User: The target is a bacterial carboxypeptidase regulatory-like domain-containing protein: MNKLLFAVVFASFLASACSSGGPVNYPVAGEVILDGKPVGNKDDAVIRFETTDNKGNTSESFVVEGKYLVKLTEGNYKVSLTWSKKTGKILKTKIAGPGQESEEIIQMIPVKYGAQSTLKRDISAKNLRHDFDLKSK

The starting design is a 68-residue minibinder: DDLEKRIDDKIEKVLKEDDIEVDESEKKKIYDEVLDFIKDDDDFDDEFIEILIKQIIRKILREKKKKQ

Modelled complex:
């Protein structure tokens, strides 16, 4: 309820992360919105962070109610999002061979943010909040 | 100690709200993964803990569907 409490928790996080030697995982969080609506409501939605060089790991997390929380090392990342929804409709043709069942899948996120994503983010100890405001057009 | 109870209460809350059934082994996995994520920082508020729990639950449910 009080947004000041949220900021205090975030600051405490940063202080804890600064003392370690070697690669350190930082808690990265943010919101993912598509056309003003939160992403990932009871369907499979995934955010992926893929390093663009050899500075960190590739990691993924579910997006739940428009929010994600993932641990990442510092570095430059390509970000991609997918949100696949199974409709429950079984696709059939007039000529169906044995074992030719398929379920219809609708892609909720435009491919320009998924397989063809050019989204980039720089993750550092001072830059742990990353929001994504996406448009379907 | 209070953190552990907060985590347990939030797990039960989320499972009931979303009408999700998991066995005791899966509940322990959820609890252990939450603790591992937050570790020695007990300043996490309830909103963060709930999001993390929901993320873990979705991972578990996806894995169960793959095995069917």
């Amino acid at each position: 309820m009080n947004k000041l409490l949220f900021a205090v928790v975030f600051a405490s996080f940063l202080a804890s992360a600064c003392s370690s030697g070697g690669p350190v995982n930082y808690p990265v969080a943010g919101e993912v919105i598509l056309d003003g609506k939160p992403v990932g409501n009871k369907d499979d939605a995934v955010i992926r962070f893929e390093t663009t060089d050899n500075k960190g790991n590739t990691s993924e997390s579910f997006v739940v109610e428009g929010k994600y929380l993932v641990k990442l090392t510092e570095g430059n990342y390509k970000v991609s999002l997918t949100w696949s929804k199974k409709t429950g409709k079984i696709l059939k043709t007039k000529i169906a061979g044995p074992g030719q069942e398929s379920e219809e899948i609708i892609q909720m996120i435009p491919v320009k943010y998924g397989a063809q994503s050019t989204l980039k983010r720089d993750i550092s100890a001072k830059n742990l909040r990353h929001d994504f405001d996406l448009k379907s057009k | 100690d209070d953190l552990e109870k907060r985590i347990d209460d939030k797990i039960e809350k989320v499972l009931k709200e979303d009408d999700i059934e998991v066995d005791e082994s899966e509940k322990k996995k959820i609890y252990d993964e939450v603790l591992d994520f937050i570790k020695d920082d007990d300043d996490f508020d309830d909103e963060f803990i709930e999001i993390l729990i929901k993320q873990i639950i979705r991972k578990i449910l996806r894995e169960k569907k793959k095995k069917q």

Where do they meet?

Expert: Mostly on the target's strands and neighbouring loops. Binder Phe37, in helix 2, rests on target Leu69 and Lys71. From helix 3, binder Lys54 pairs with target Glu65, while binder Gln55 and Arg58 form hydrogen bonds around target Phe62. All structures and shifts in binding here are computed, not measured.

User: The first step changes binder Asp43 to Asn, Phe48 to Val and Arg58 to Gly. What happens?

Expert: Binder Asp43, in a loop, has no lasting contact. In helix 3, Phe48 touches target Ala29, and Arg58 lies against target Lys42 and Phe62 while hydrogen bonding to the backbone of target Gly40 and Asp43. Predicted binding is weaker, with no reliable placement. Losing arginine's bonds may matter, though the changes cannot be separated.

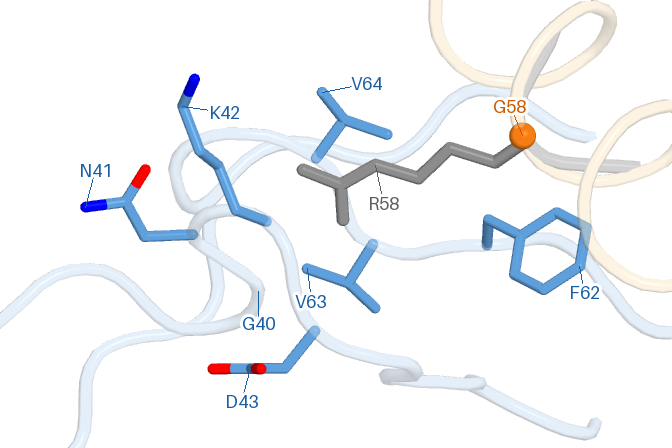
Arg58 (gray) to Gly (orange), overlaid on the earlier pose, with target residues including Gly40, Lys42, Asp43 and Phe62 in blue. The close-ups each come from a single predicted structure, whose polar contacts are dashed; the discussion ignores those that don't recur across predictions.

User: What about binder Asp43 to Ile with Ile51 to Asn?

Expert: Only Ile51, in helix 3, has a steady partner, target Lys67. By the model, this variant is less likely to bind, and its position is uncertain. Polar asparagine may suit the lysine's carbon stem poorly, but either change could be responsible.

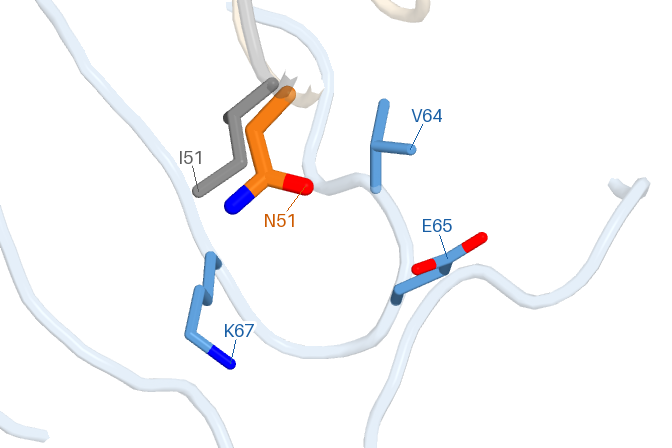
Ile51 to Asn on the earlier pose, near target Val64, Glu65 and Lys67.

User: And binder Phe37 to Leu, Asp43 to Glu and Phe44 to Val?

Expert: Phe37 sits against target Leu69 and Lys71, with a backbone hydrogen bond to the latter; the two loop residues lack steady partners. Modelled binding weakens, and no dependable pose emerges. Leucine may cover less surface than the ring, although it is not tested alone.

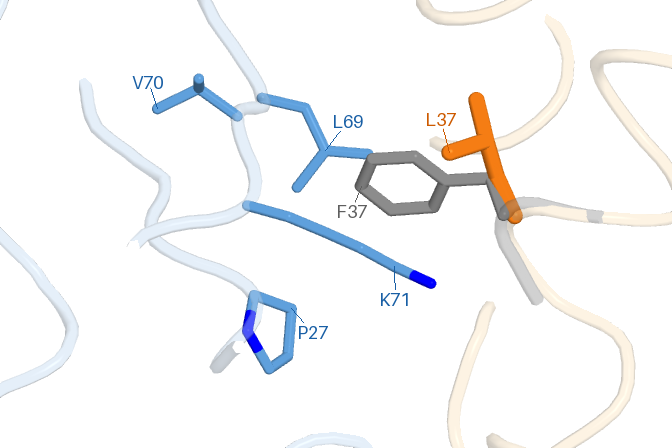
Phe37 to Leu on the earlier pose, beside target Pro27, Leu69, Val70 and Lys71.

User: What does Ile51 to Val do alone?

Expert: It trims a carbon from the side chain touching target Lys67. Predicted binding is stronger, and this becomes the running best. Valine touches both target Lys67 and Leu69, and binder Glu47 now reaches that lysine too. A smaller, still nonpolar group may let the helix settle better.

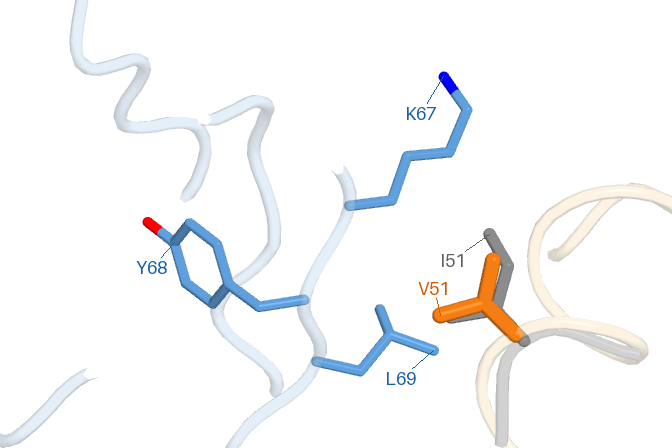
Ile51 to Val, with target Lys67, Tyr68 and Leu69.

User: From there, how do Ile30 to Val, Lys39 to Tyr and Arg62 to His fare?

Expert: Ile30 and Lys39, in helix 2, make no regular contact, while Arg62, in helix 3, leans on target Phe62. The model rates binding less likely and cannot place the binder reliably. Histidine may lack arginine's reach, or the other changes may disturb the fold.

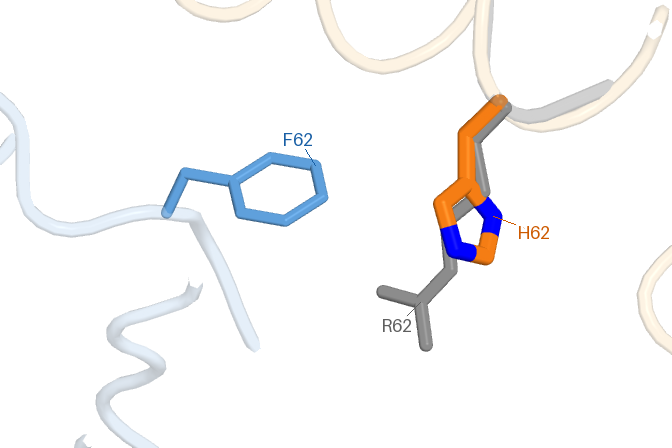
Arg62 to His on the earlier pose, beside target Phe62.

User: What about Val34 to Thr?

Expert: This helix 2 valine has no steady target partner. Predicted binding is about the same, so Val34 stays. Threonine finds no partner either, and binder Val51 loses its contact with target Leu69 at no evident cost.

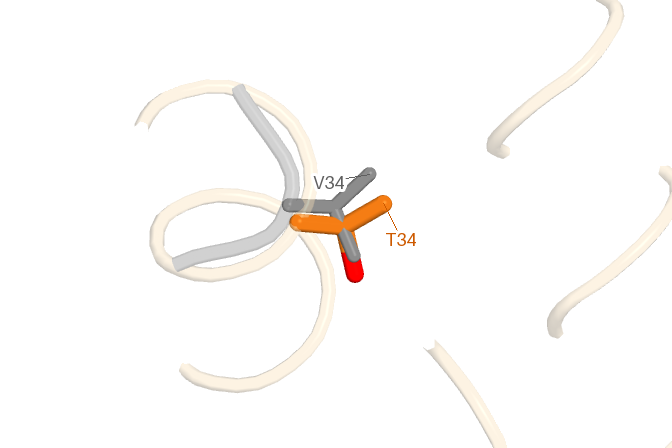
Val34 to Thr, with no target residue close enough to draw.

User: And Phe37 to Glu?

Expert: In the running best, the ring touches target Pro27, Leu69, Val70 and Lys71. Predicted binding is much weaker, with no trustworthy pose. This largely nonpolar patch probably cannot compensate a carboxylate for the water it sheds, even with a lysine nearby.

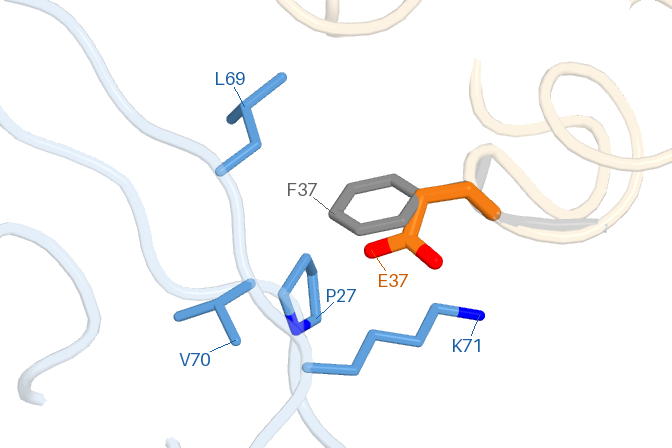
Phe37 to Glu on the earlier pose, facing target Pro27, Leu69, Val70 and Lys71.

User: What happens with Lys59 to Trp?

Expert: Lys59, in helix 3, only grazes target Phe62. The variant is far less likely to bind, by the model, and has no settled placement. That light contact hardly explains the loss; perhaps the bulky ring does not fit, or the positive charge matters.

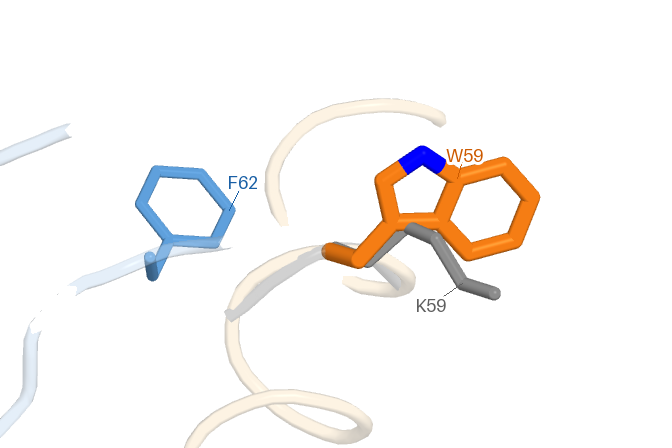
Lys59 to Trp on the earlier pose, near target Phe62.

User: How about Asp41 to Leu with Lys65 to Glu?

Expert: Asp41, in the loop, brushes target Pro27; Lys65, in helix 3, has no lasting contact. Computed binding strengthens, and both changes join the running best. Leu41 rests against target Pro27, binder Glu65 just reaches target Lys86, and binder Asp40 gains a salt bridge to target Lys71. Leucine plausibly suits the nonpolar proline ring better, though the gain belongs to the pair.

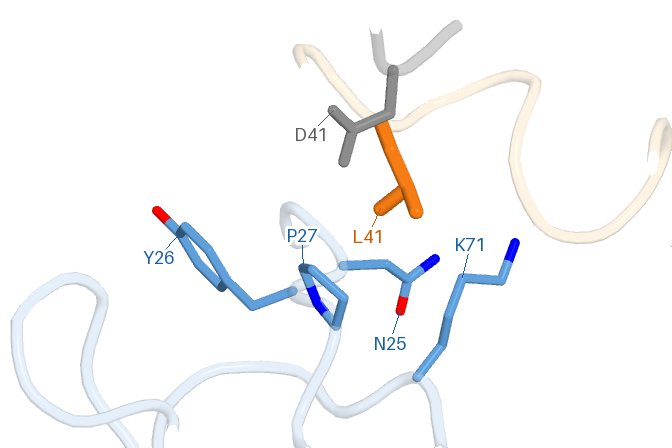
Asp41 to Leu on the new pose, with target Asn25, Tyr26, Pro27 and Lys71.

User: What if Phe37 to Glu comes with binder Glu65 to Trp?

Expert: Phe37 covers target Leu69, Val70 and Lys71, and binder Glu65 skims target Lys86. Expected binding is far weaker. The binder shifts, Glu37 keeps only glancing contacts, Trp65 finds no partner, and binder Asp40 loses its salt bridge. The earlier result for Glu37 alone suggests that it is the main cause.

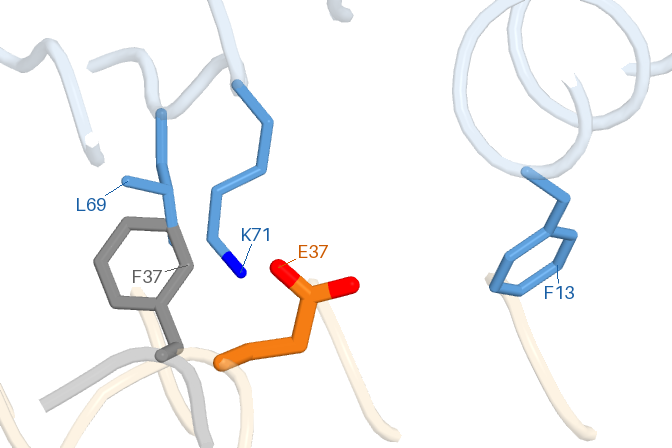
Phe37 to Glu on the new pose, near target Phe13, Leu69 and Lys71.

User: And Leu41 to Gln with Lys59 to Ile?

Expert: Leu41 lies on target Pro27, and Lys59 now lies on target Phe62. The model makes binding much less likely and offers no reliable pose. Glutamine may weaken the nonpolar contact, while isoleucine lacks lysine's length and charge; their shares are unknown.

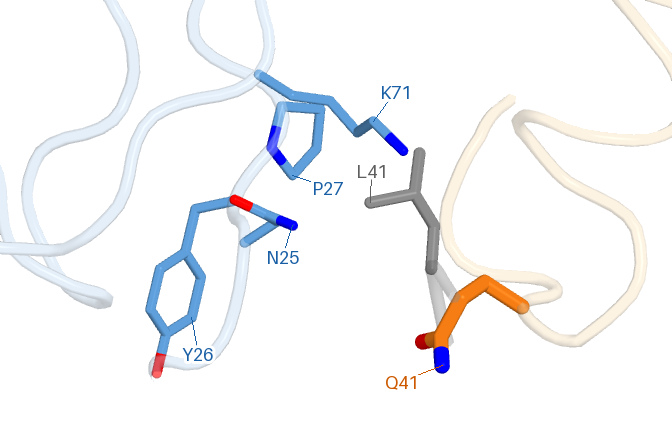
Leu41 to Gln on the earlier pose, beside target Asn25, Tyr26, Pro27 and Lys71.

User: This step changes Asp40 to Gly, Phe48 to Leu and Val51 to Ala. What follows?

Expert: Asp40, in the loop, hydrogen bonds to target Asn25 and pairs with target Lys71. Phe48 touches target Pro27, Ala29 and Leu69, and Val51 touches target Lys67 and Tyr68. Predicted binding weakens sharply. In a shifted pose, Gly40 has no partner, Leu48 keeps only target Leu69, and Ala51 makes faint contacts. Shrinking all three probably removes too much interface.

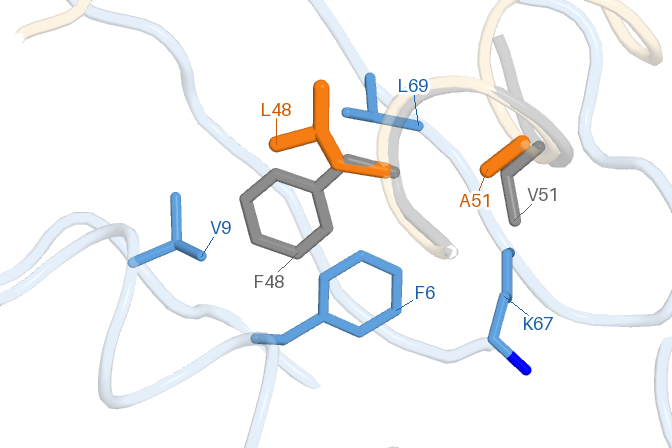
Phe48 to Leu and Val51 to Ala on the new pose, with target Phe6, Val9, Lys67 and Leu69.

User: What does Gln55 to Tyr do?

Expert: From helix 3, Gln55 hydrogen bonds to target Ser61 and the backbone of target Phe62 and Leu69. Modelled binding is much weaker, and the placement becomes uncertain. Glutamine's amide can donate and accept several hydrogen bonds in a small space, which the larger tyrosine probably cannot reproduce.

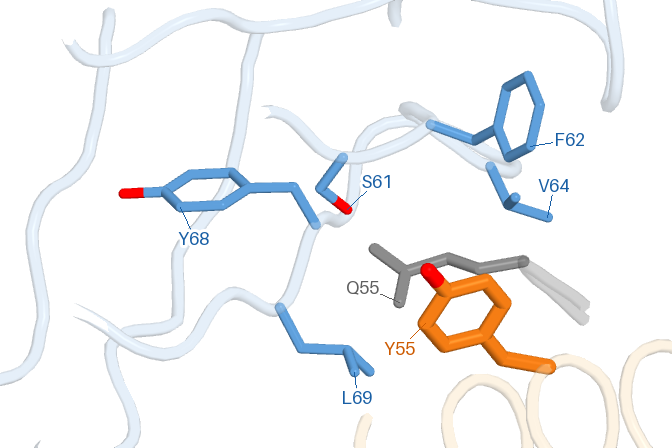
Gln55 to Tyr, among target Ser61, Phe62, Val64, Tyr68 and Leu69.

User: And Phe44 to Leu?

Expert: This loop phenylalanine has no steady contact in the running best. The model finds the variant more likely to bind, so Leu44 is carried forward. It meets target Pro27, while binder Leu41 gains target Tyr26. The smaller side chain may let the loop fit more closely around the proline.

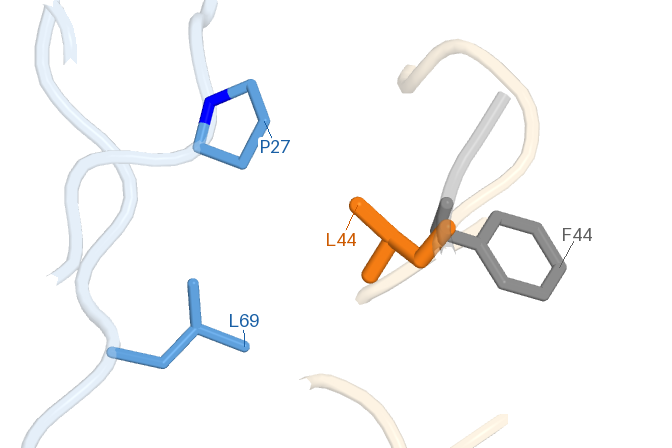
Phe44 to Leu, beside target Pro27 and Leu69.

User: What about Phe37 to Asp with Asp42 to Val?

Expert: Phe37 still covers target Leu69, Val70 and Lys71; Asp42, in the loop, has no regular partner. Predicted binding is far weaker, without a dependable pose. As with glutamate, an acid on that patch is the likely problem, though Val42 may contribute.

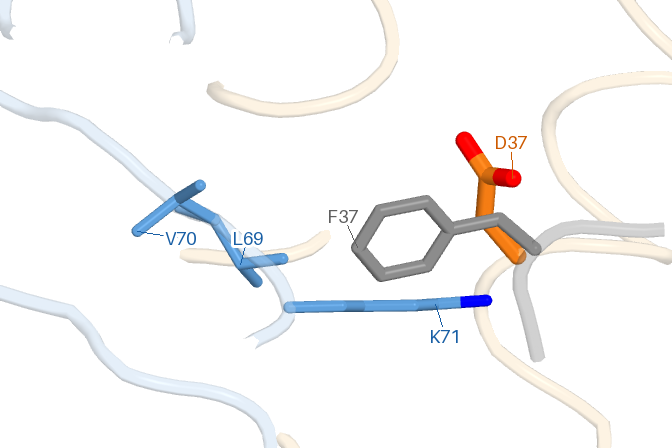
Phe37 to Asp, facing target Leu69, Val70 and Lys71.

User: How do binder Asp42 to Asn, Asp43 to Phe and Glu47 to Asn fare?

Expert: Neither aspartate has a lasting contact, but Glu47, in helix 3, forms a salt bridge with target Lys67. Binding becomes much less likely, by the model. The binder shifts, with Phe43 against target Ala29, Leu128 and Arg129. Asn47 scarcely reaches the lysine, and binder Phe37 and Asp40 lose hydrogen bonds. The new ring may draw the binder out of position, or the lost salt bridge may release it.

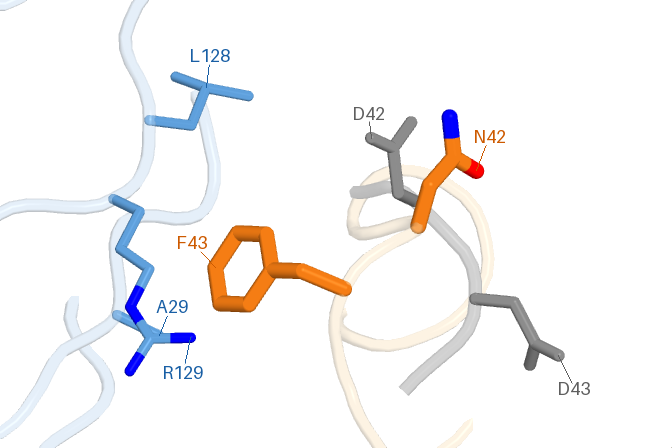
Binder Asp43 to Phe and Asp42 to Asn on the new pose, with target Ala29, Leu128 and Arg129.

User: And Asp8 to Ala, Val14 to Ile and Phe48 to Gln?

Expert: The first two sit in helix 1 without steady target contacts, and Phe48 touches target Ala29. Predicted binding is stronger, and all three enter the running best. Gln48 only brushes target Ala29 and Leu69, but binder Leu52 gains target Leu69, and binder Arg58 meets target Asp43 and forms a salt bridge with target Asp44. Removing the ring may let helix 3 seat better, or Ala8 and Ile14, still off the interface, may steady the fold.

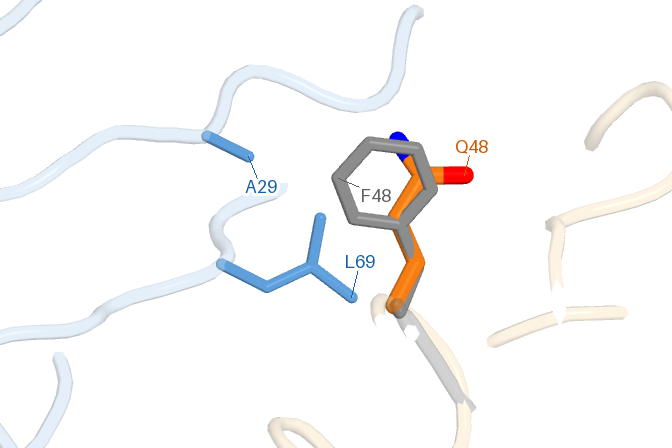
Phe48 to Gln, near target Ala29 and Leu69.

User: What does Lys10 to Met do?

Expert: Lys10, in helix 1, has no regular target partner. Computed binding is essentially unchanged, so the lysine stays. Methionine makes no steady contact either, which probably explains the result.

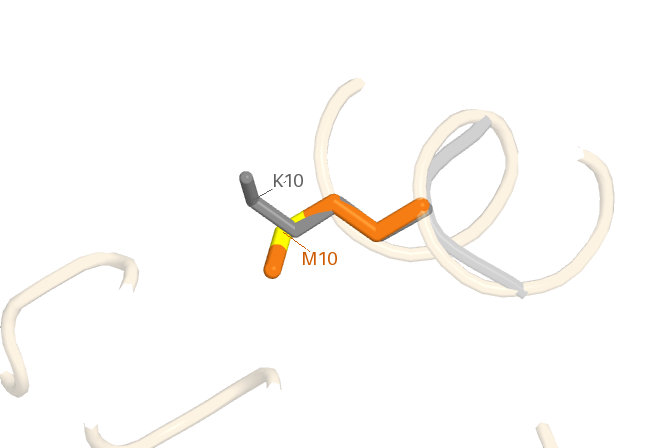
Lys10 to Met, with no target residue near enough to show.

User: And Tyr31 to Phe?

Expert: Tyr31, in helix 2, makes no lasting contact with the target. The model finds binding about as likely as before, and the running best stands. Phenylalanine also stays off the interface, so the hydroxyl appears to matter little.

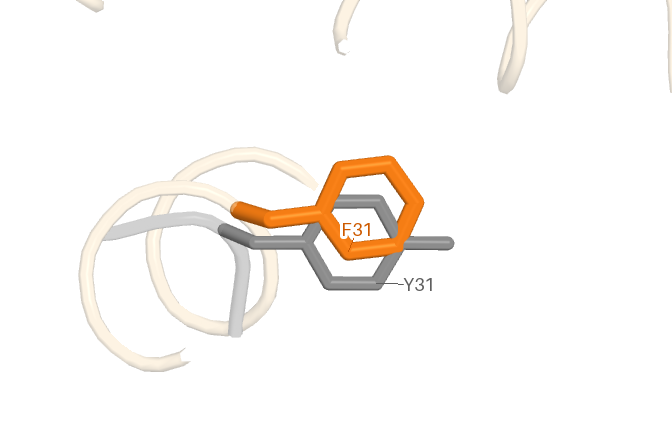
Tyr31 to Phe, with no target residue within drawing range.

User: Which design is best overall?

Expert: The one carrying Asp8 to Ala, Val14 to Ile, Asp41 to Leu, Phe44 to Leu, Phe48 to Gln, Ile51 to Val and Lys65 to Glu. Its predicted binding is far stronger than the starting design's, and its interface is modelled with confidence.

Its sequence is: DDLEKRIADKIEKILKEDDIEVDESEKKKIYDEVLDFIKDLDDLDDEQIEVLIKQIIRKILREKEKKQ

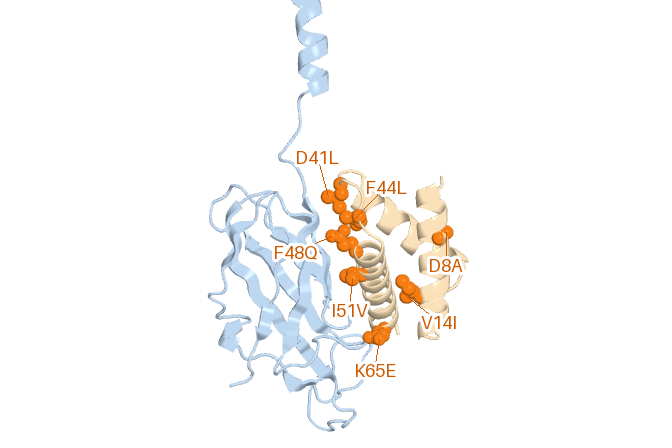
The final complex, with the target pale blue, the binder pale orange and side chains that differ from the start as orange spheres.

User: So what does this target want from a binder?

Expert: The predictions favor phenylalanine at binder position 37, over target Leu69, Val70 and Lys71, and glutamine at 55, bonding to target Ser61 and nearby backbone. They also favor compact nonpolar side chains: valine at 51 against target Lys67 and Tyr68, and leucines at 41 and 44 around target Pro27. Single changes support all of these except Leu41.

Charged residues complete the modelled interface. Binder Asp40, Glu47 and Lys54 pair with target Lys71, Lys67 and Glu65, respectively. Binder Arg58 and Arg62 pair with target Asp44 and, along with binder Lys59, lay their long side chains against target Phe62. Most of these are not tested individually.

The predictions argue against an acid at binder position 37 and bulky rings at 55 or 59. Combinations that strip salt bridges or shrink several contact residues also weaken predicted binding, even when new contacts appear elsewhere.